# A nanobody against an AlpA family regulator

A helix-borne tyrosine, offering both an aromatic ring and a hydroxyl, marks the site studied here on an AlpA family transcriptional regulator from Victivallis. All structures and binding outcomes below are computer predictions, not measurements.

Target: MIQPKTLDTLIQLATPLVACGALEQSELDELKVAVRQSKEDEGPKFPRLVRIQEAADYLGVSKKAIHDYIKDGKLKRIKFGHRSARITADSIAQFLQDSQK

Starting nanobody: QVQLVESGGGLVQAGGSLTLSCVASGRTDSIKVVGWFRQAPGKEREFVAAIDFFLRTTNYADSVKGRFTISRDDAKNTVYLQMNSLKPEETAVYYCAAARSPIPILRTYAYDYWGQGTQVTVSS

Here is the predicted structure of the unmutated complex.
């Protein structure tokens, strides 16, 4: 029933209460554990995918450049049917790390 | 065109916790990264943490890993820095910064917009 976003907000509101002594640190720790458990109960995570144009806009390059990066193995594409292709967000993150050396 | 306003600074005892907030307004649709930097007296601004809005990844300076957490509330255009187990050497003015480019996120020159800063003081 309680959304993880609500729990995150409650933790933020509770933090200054610990600083002023209105709340015990152990009570805040219990709340943080509950928030972590709520997020883990959301089930397994699937790879996050982005559209080709979104990847191009984010990296500041043309769609042709994105396709060239896929061809070179620098970005990973997942294709859905005839005209639907996506880039994994993890491959974009790795690409940026490799480019920044 | 983008305004950043920090809040949540103040005085805290060593070992204590504090949460900073950064509220963005204006033309925020081009912002890809928000970072936190800090500047102690007589020192240069140094990187603390950053969150990438597109990749949804976070990066932390080694000195704060495991103690600080950066997060975003998409609905409020707000980025938070939760600081736990604070040390006296972390006394500084903390700045929120926003970038339109993901590279390089660790350097001040990569950030296009800056807040005015909020003072954090950690007493012994």
């Amino acid at each position: 029933m309680i959304q993880p976003k609500t729990l995150d907000t409650l933790i933020q509101l509770a933090t200054p209460l610990v600083a002023c002594g209105a709340l015990e640190q152990s009570e805040l720790d219990e709340l943080k554990v509950a928030v972590r458990q709520s997020k883990e109960d959301e089930g397994p995570k699937f790879p996050r995918l982005v559209r080709i144009q979104e990847a191009a806009d984010y990296l500041g390059v043309s769609k042709k450049a994105i396709h060239d990066y896929i061809k070179d193995g620098k970005l990973k594409r997942i294709k859905f049917g005839h005209r639907s292709a996506r880039i994994t967000a993890d491959s974009i993150a790795q690409f940026l790390q490799d480019s920044q050396k | 065109q983008v305004q950043l306003v920090e809040s949540g600074g103040g005085l805290v005892q060593a070992g204590g916790s504090l949460t900073l907030s950064c509220v963005a307004s204006g033309r925020t649709d081009s912002i890809k990264v928000v970072g936190w930097f800090r500047q102690a007296p007589g020192k240069e601004r140094e990187f603390v943490a950053a969150i990438d809005f597109f990749l949804r990844t976070t990066n932390y300076a080694d000195s704060v890993k495991g103690r600080f957490t950066i997060s975003r509330d998409d609905a409020k255009n707000t980025v938070y820095l939760q600081m736990n187990s604070l040390k006296p050497e972390e006394t500084a003015v903390y700045y929120c910064a926003a970038a339109r480019s993901p590279i390089p996120i660790l350097r001040t020159y990569a950030y296009d917009y800056w807040g005015q800063g909020t003072q954090v003081t950690v007493s012994s």

Numbering runs sequentially along each chain, without an antibody scheme. That tyrosine is the target's Tyr58. Mutations are always in the nanobody, and the residues they contact belong to the target. Each variant is built on and compared with the reference, the best design so far.

## Variant 1

In CDR2, Phe54 packs against the target's Val50, Glu54 and Tyr58, and its backbone hydrogen-bonds to Arg48. Leu55 lies against Tyr58, Ala89, Ile92 and Ala93. What do F54Y and L55P do?

The modelled interaction gets much weaker, with no reliable pose. Proline may distort the loop, and the added hydroxyl may suit this largely nonpolar patch poorly.

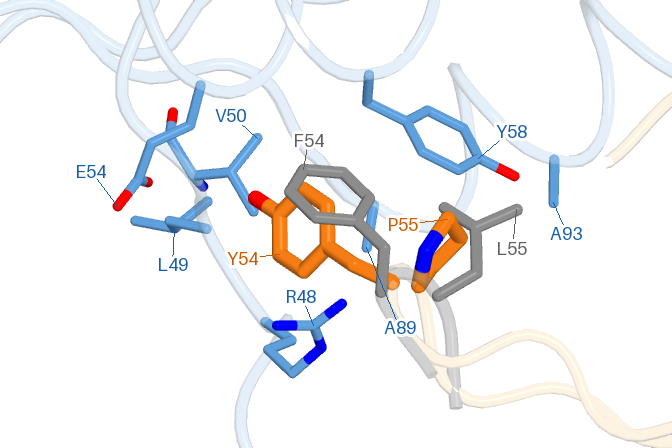
F54Y and L55P on the reference pose near target Arg48, Val50 and Tyr58, with old side chains gray, new ones orange and target residues blue. The close-ups each come from a single predicted structure, whose polar contacts are dashed; the text counts only contacts that most of the models share.

## Variant 2

Beside Leu55, the nanobody's Arg56 rests against the like-charged target Arg48. How do L55F and R56Y fare?

Predicted binding weakens, and the placement becomes uncertain. A charge conflict is gone, but a ring may fit badly where leucine sat.

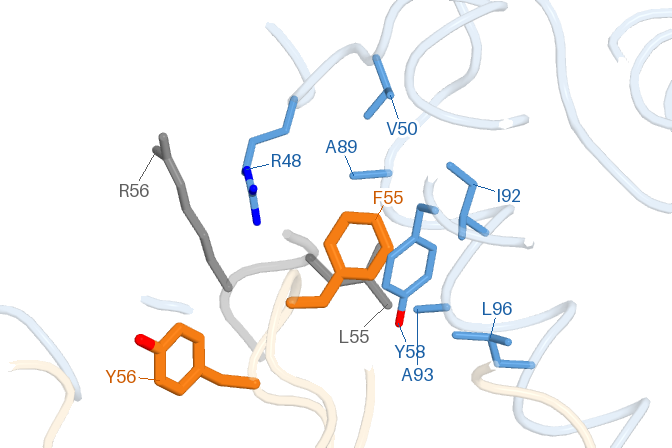
L55F and R56Y near target Arg48, Tyr58 and Ile92.

## Variant 3

In CDR3, Pro102 contacts the target's Tyr58 and Leu96, while Ile103 contacts Leu96 and Gln100. What follows from P102M and I103L?

The modelled interaction is weaker, without a dependable pose. Both replacements are hydrophobic, so shape or proline's rigidity may matter.

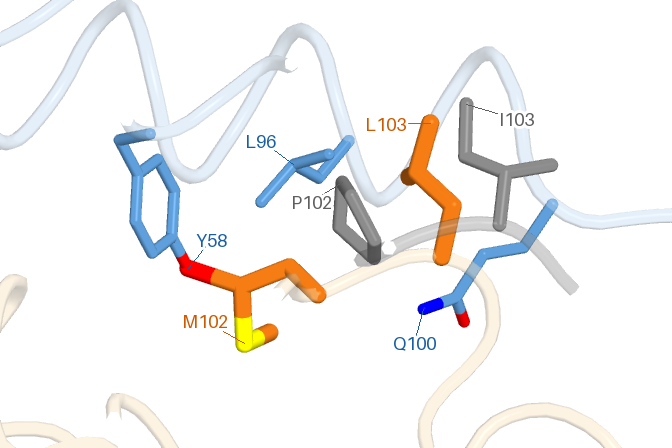
P102M and I103L beside target Tyr58, Leu96 and Gln100.

## Variant 4

What if F54Y, over the target's Val50 and Tyr58, accompanies L55V, against Ala89, Ile92 and Ala93?

This gives a weaker modelled interaction and no trustworthy pose. The loss is smaller than in variant 1, suggesting that valine disturbs position 55 less than proline.

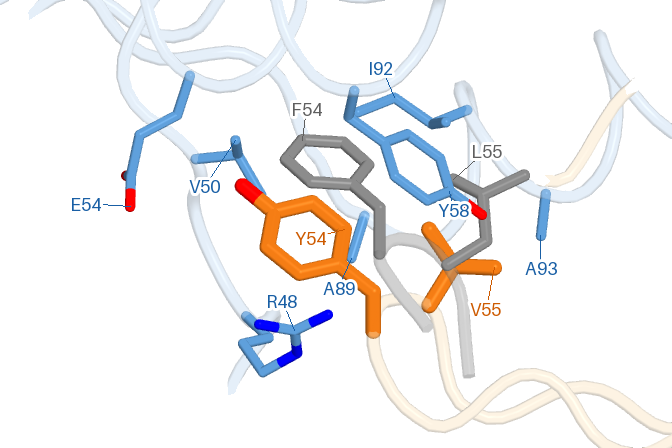
F54Y and L55V near target Val50, Tyr58 and Ile92.

## Variant 5

The nanobody's Asp52 packs against and hydrogen-bonds to the target's Tyr58, which Phe54 also covers. What is the effect of D52V with F54D?

Predicted binding falls sharply, leaving the pose unresolved. Valine cannot make that side-chain bond, and the new aspartate may be repelled by the target's Glu54.

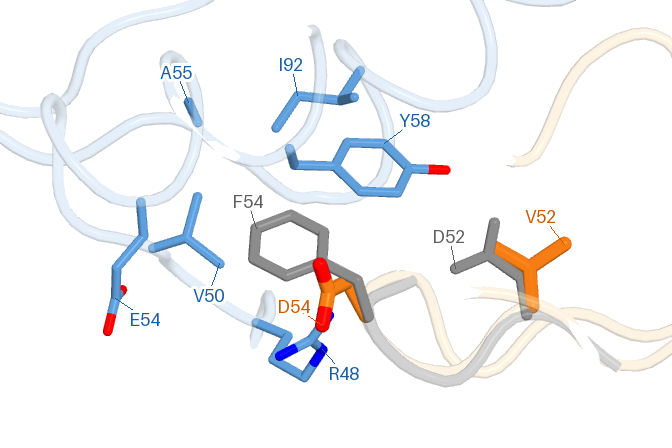
D52V and F54D on the reference pose near target Glu54 and Tyr58.

## Variant 6

How does F54D fare when D52M replaces the aspartate bonded to the target's Tyr58?

Again the modelled interaction is much weaker, with no settled pose. The shared F54D could explain both results, although both variants also lose Asp52.

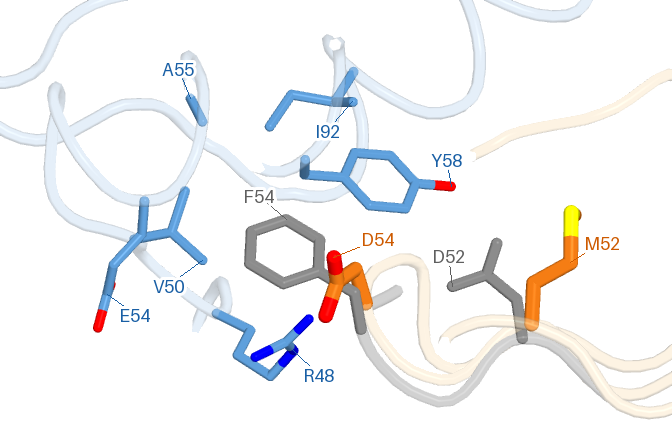
D52M and F54D on the reference pose near target Val50, Glu54 and Tyr58.

## Variant 7

R56E reverses the charge facing the target's Arg48, and I103F enlarges the residue touching Leu96 and Gln100. What results?

Modelled strength stays about level, so the reference stands. In a shifted pose, Glu56 only grazes Arg48 and Phe103 packs against Leu96. Opposite charges evidently do not guarantee a salt bridge.

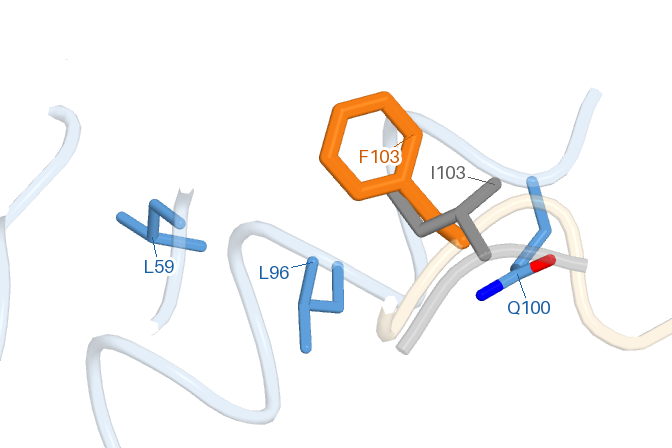
I103F beside target Leu59, Leu96 and Gln100.

## Variant 8

In CDR3, Pro104 brushes the target's Gln100, and Leu106 has no consistent contact. What do P104N and L106Y bring?

The modelled interaction gets stronger, and this becomes the reference. The pose shifts: Tyr106 packs against Gln100, Asn104 skims Ser99 and Gln100, and Arg56 stops packing against Arg48. These polar side chains may suit the target's polar end, though their contributions cannot be separated.

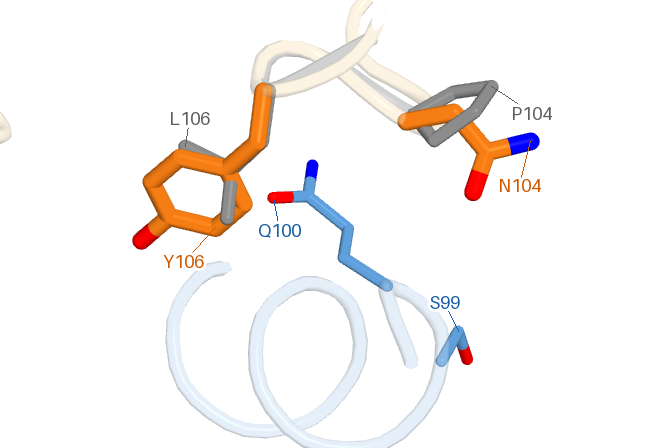
P104N and L106Y near target Ser99 and Gln100, with the old binder laid onto the new pose.

## Variant 9

Phe54 still covers the target's Val50, Glu54 and Tyr58, and Arg56 remains near Arg48. What happens with F54M and R56H?

A much weaker interaction is predicted, with no credible pose. Flexible methionine may be a poor substitute for a flat ring.

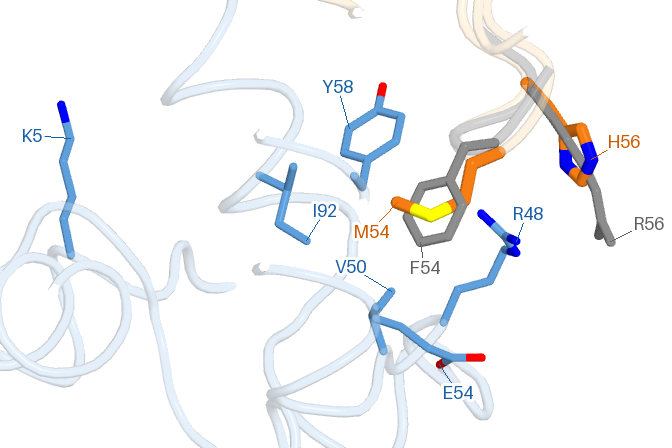
F54M and R56H near target Arg48, Val50 and Tyr58.

## Variant 10

Pro102 now adds a backbone hydrogen bond to the target's Gln100 to its packing against Tyr58 and Leu96. How does P102I fare alongside R56Y, near Arg48?

The modelled interaction weakens greatly, and the pose is uncertain. Losing proline may loosen CDR3, though R56Y could contribute.

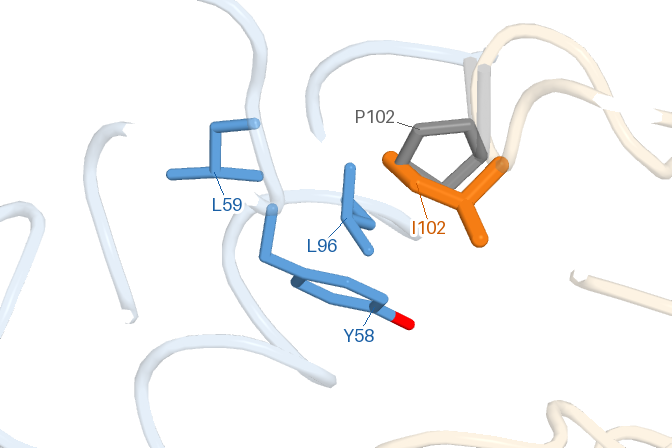
P102I beside target Tyr58, Leu59 and Leu96.

## Variant 11

What about R56D, facing the target's Arg48, with P102M, against Tyr58 and Leu96?

Predicted binding is far weaker, without a reliable placement. Variant 7 accommodated an acid at 56, so suspicion falls mainly on losing proline.

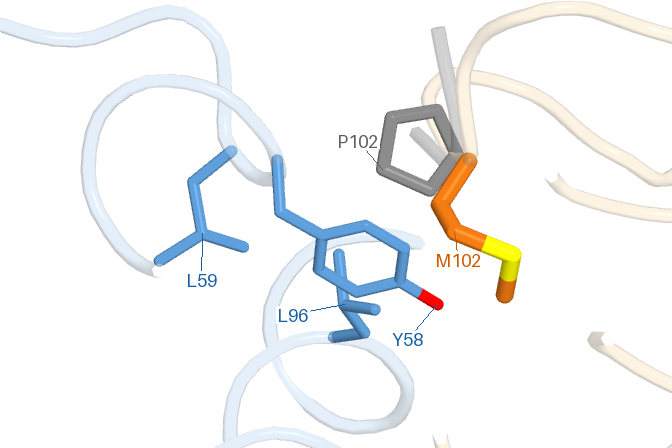
P102M beside target Tyr58, Leu59 and Leu96.

## Variant 12

Leu55 retains its hydrophobic contacts and now has a backbone hydrogen bond to the target's Arg48. Ile103 lightly touches Leu59, Leu96 and Gln100. What do L55P and I103D do?

They leave the modelled interaction much weaker and the pose undefined. Proline restricts the backbone, while aspartate probably pays a penalty beside leucines.

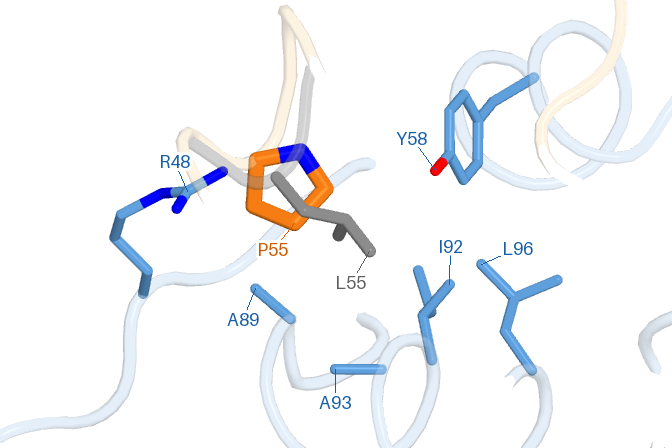
L55P on the reference pose near target Arg48, Tyr58 and Ile92.

## Variant 13

Phe54 and Leu55 together cover the target's Val50, Tyr58 and Ile92. What comes of F54M with L55K?

Modelled binding drops steeply, with no convincing pose. Besides the lost ring, burying lysine's charge is likely costly.

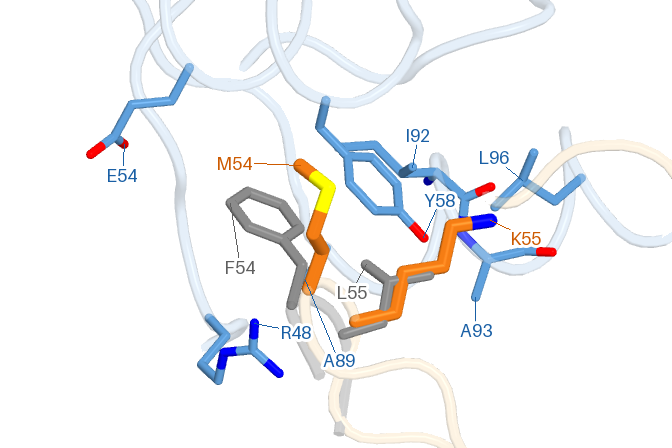
F54M and L55K on the reference pose near target Arg48, Tyr58 and Ile92.

## Variant 14

F54S shrinks the residue on the target's Val50 and Tyr58, while N104K lengthens one brushing Ser99 and Gln100. What is the result?

The modelled interaction gets far weaker, and no pose is dependable. Serine probably leaves the ring's space unfilled; lysine's role is unclear.

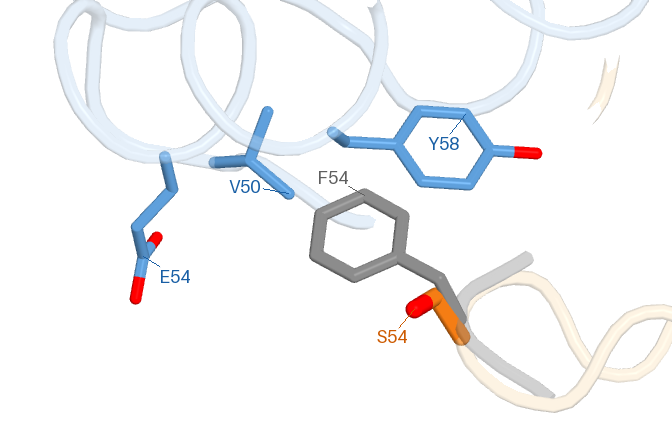
F54S on the reference pose near target Val50, Glu54 and Tyr58.

## Variant 15

In CDR1, Lys32 packs against the target's Tyr58, while Ile103 only skims Leu59, Leu96 and Gln100. How do K32F and I103F fare?

A stronger modelled interaction makes this the reference. Phe32 lies against Asp57 and Tyr58, and Phe103 against Leu59 and Leu96. Phe54 also reaches Ile92, and Arg56 packs against Arg48 again. Fuller packing may explain the gain, although I103F brought no net benefit when paired with R56E.

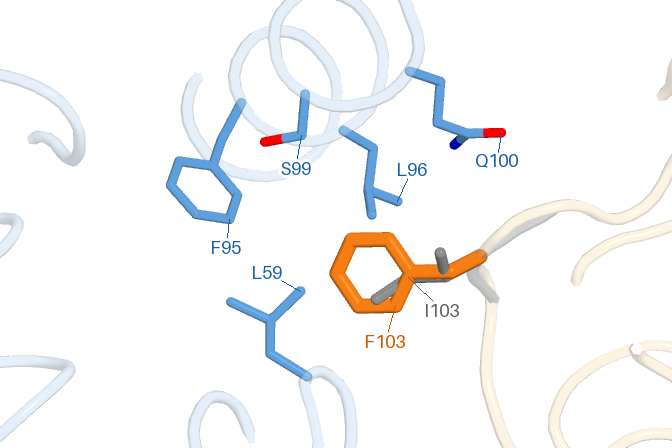
I103F near target Leu59, Phe95 and Leu96, with the old binder laid onto the new pose.

## Variant 16

Phe54 now touches the target's Val50, Glu54, Tyr58 and Ile92, and Asn104 has a backbone hydrogen bond to Gln100. What follows from F54L and N104L?

The predicted interaction gets weaker. Leu54 keeps Val50, Tyr58 and the backbone bond to Arg48 but loses Glu54 and Ile92. Leu104 makes no lasting contact. These losses apparently outweigh the contact Leu55 gains with Ala89.

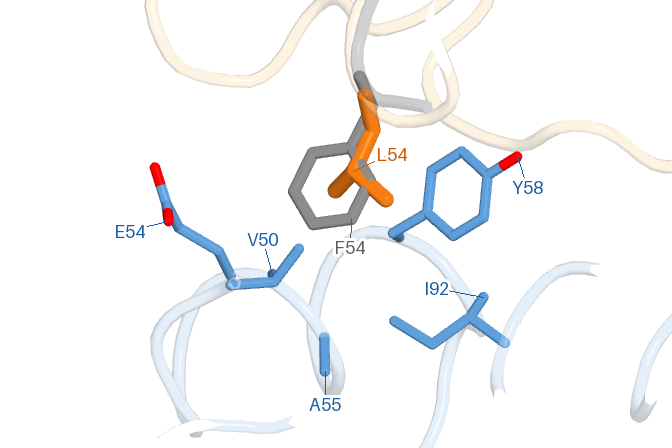
F54L near target Val50, Glu54, Tyr58 and Ile92.

## Variant 17

In CDR1, Phe32 rests against the target's Asp57 and Tyr58, while Val34 makes no steady contact. What do F32K and V34M do?

The modelled interaction strengthens, and both mutations are kept. The restored Lys32 packs against Tyr58 and hydrogen-bonds to the backbone of Asp57 and Tyr58. As the pose shifts, Leu55 gains packing with Ala89 and a backbone bond to Arg48, Phe103 reaches Phe95, and Phe54 leaves Ile92. Lysine's bonds may help; Met34 has no steady target contact, so any effect it has is probably indirect.

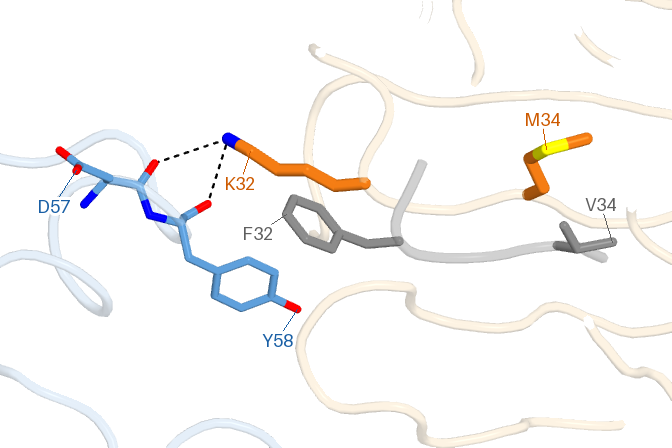
F32K and V34M near target Asp57 and Tyr58.

## What this target wants

Variant 17 is the best design, carrying V34M, I103F, P104N and L106Y. Its modelled interaction is much stronger than the starting one, and its interface is predicted with confidence.

Final nanobody: QVQLVESGGGLVQAGGSLTLSCVASGRTDSIKVMGWFRQAPGKEREFVAAIDFFLRTTNYADSVKGRFTISRDDAKNTVYLQMNSLKPEETAVYYCAAARSPFNIYRTYAYDYWGQGTQVTVSS

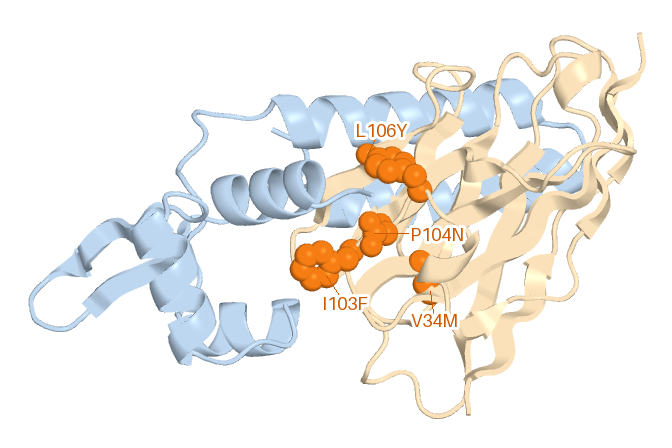
The final complex, with the target pale blue, the nanobody pale orange and side chains differing from the start as orange spheres.

The predictions favor surrounding the target's Tyr58 with the nanobody's Lys32 and Asp52 for hydrogen bonds, and Phe54, Leu55 and Pro102 for packing. Phe54 also covers Val50, Leu55 fits against Ala89, Ile92 and Ala93, and both bond to Arg48 through their backbones.

In CDR3, they favor an aromatic ring at 103 against the target's Leu59, Phe95 and Leu96, followed by polar residues. The nanobody's Asn104 and Arg107 hydrogen-bond to the backbone of target Lys101, while Tyr106 bonds to Gln97 and packs against Gln100.

The predictions argue against charges on the hydrophobic patches and against replacing the nanobody's Asp52, Phe54, Leu55 or Pro102, even with similar residues. Mutations always came in pairs, so individual blame remains uncertain. Arg56 looks awkward beside the target's Arg48, yet no variant replacing it improves predicted binding.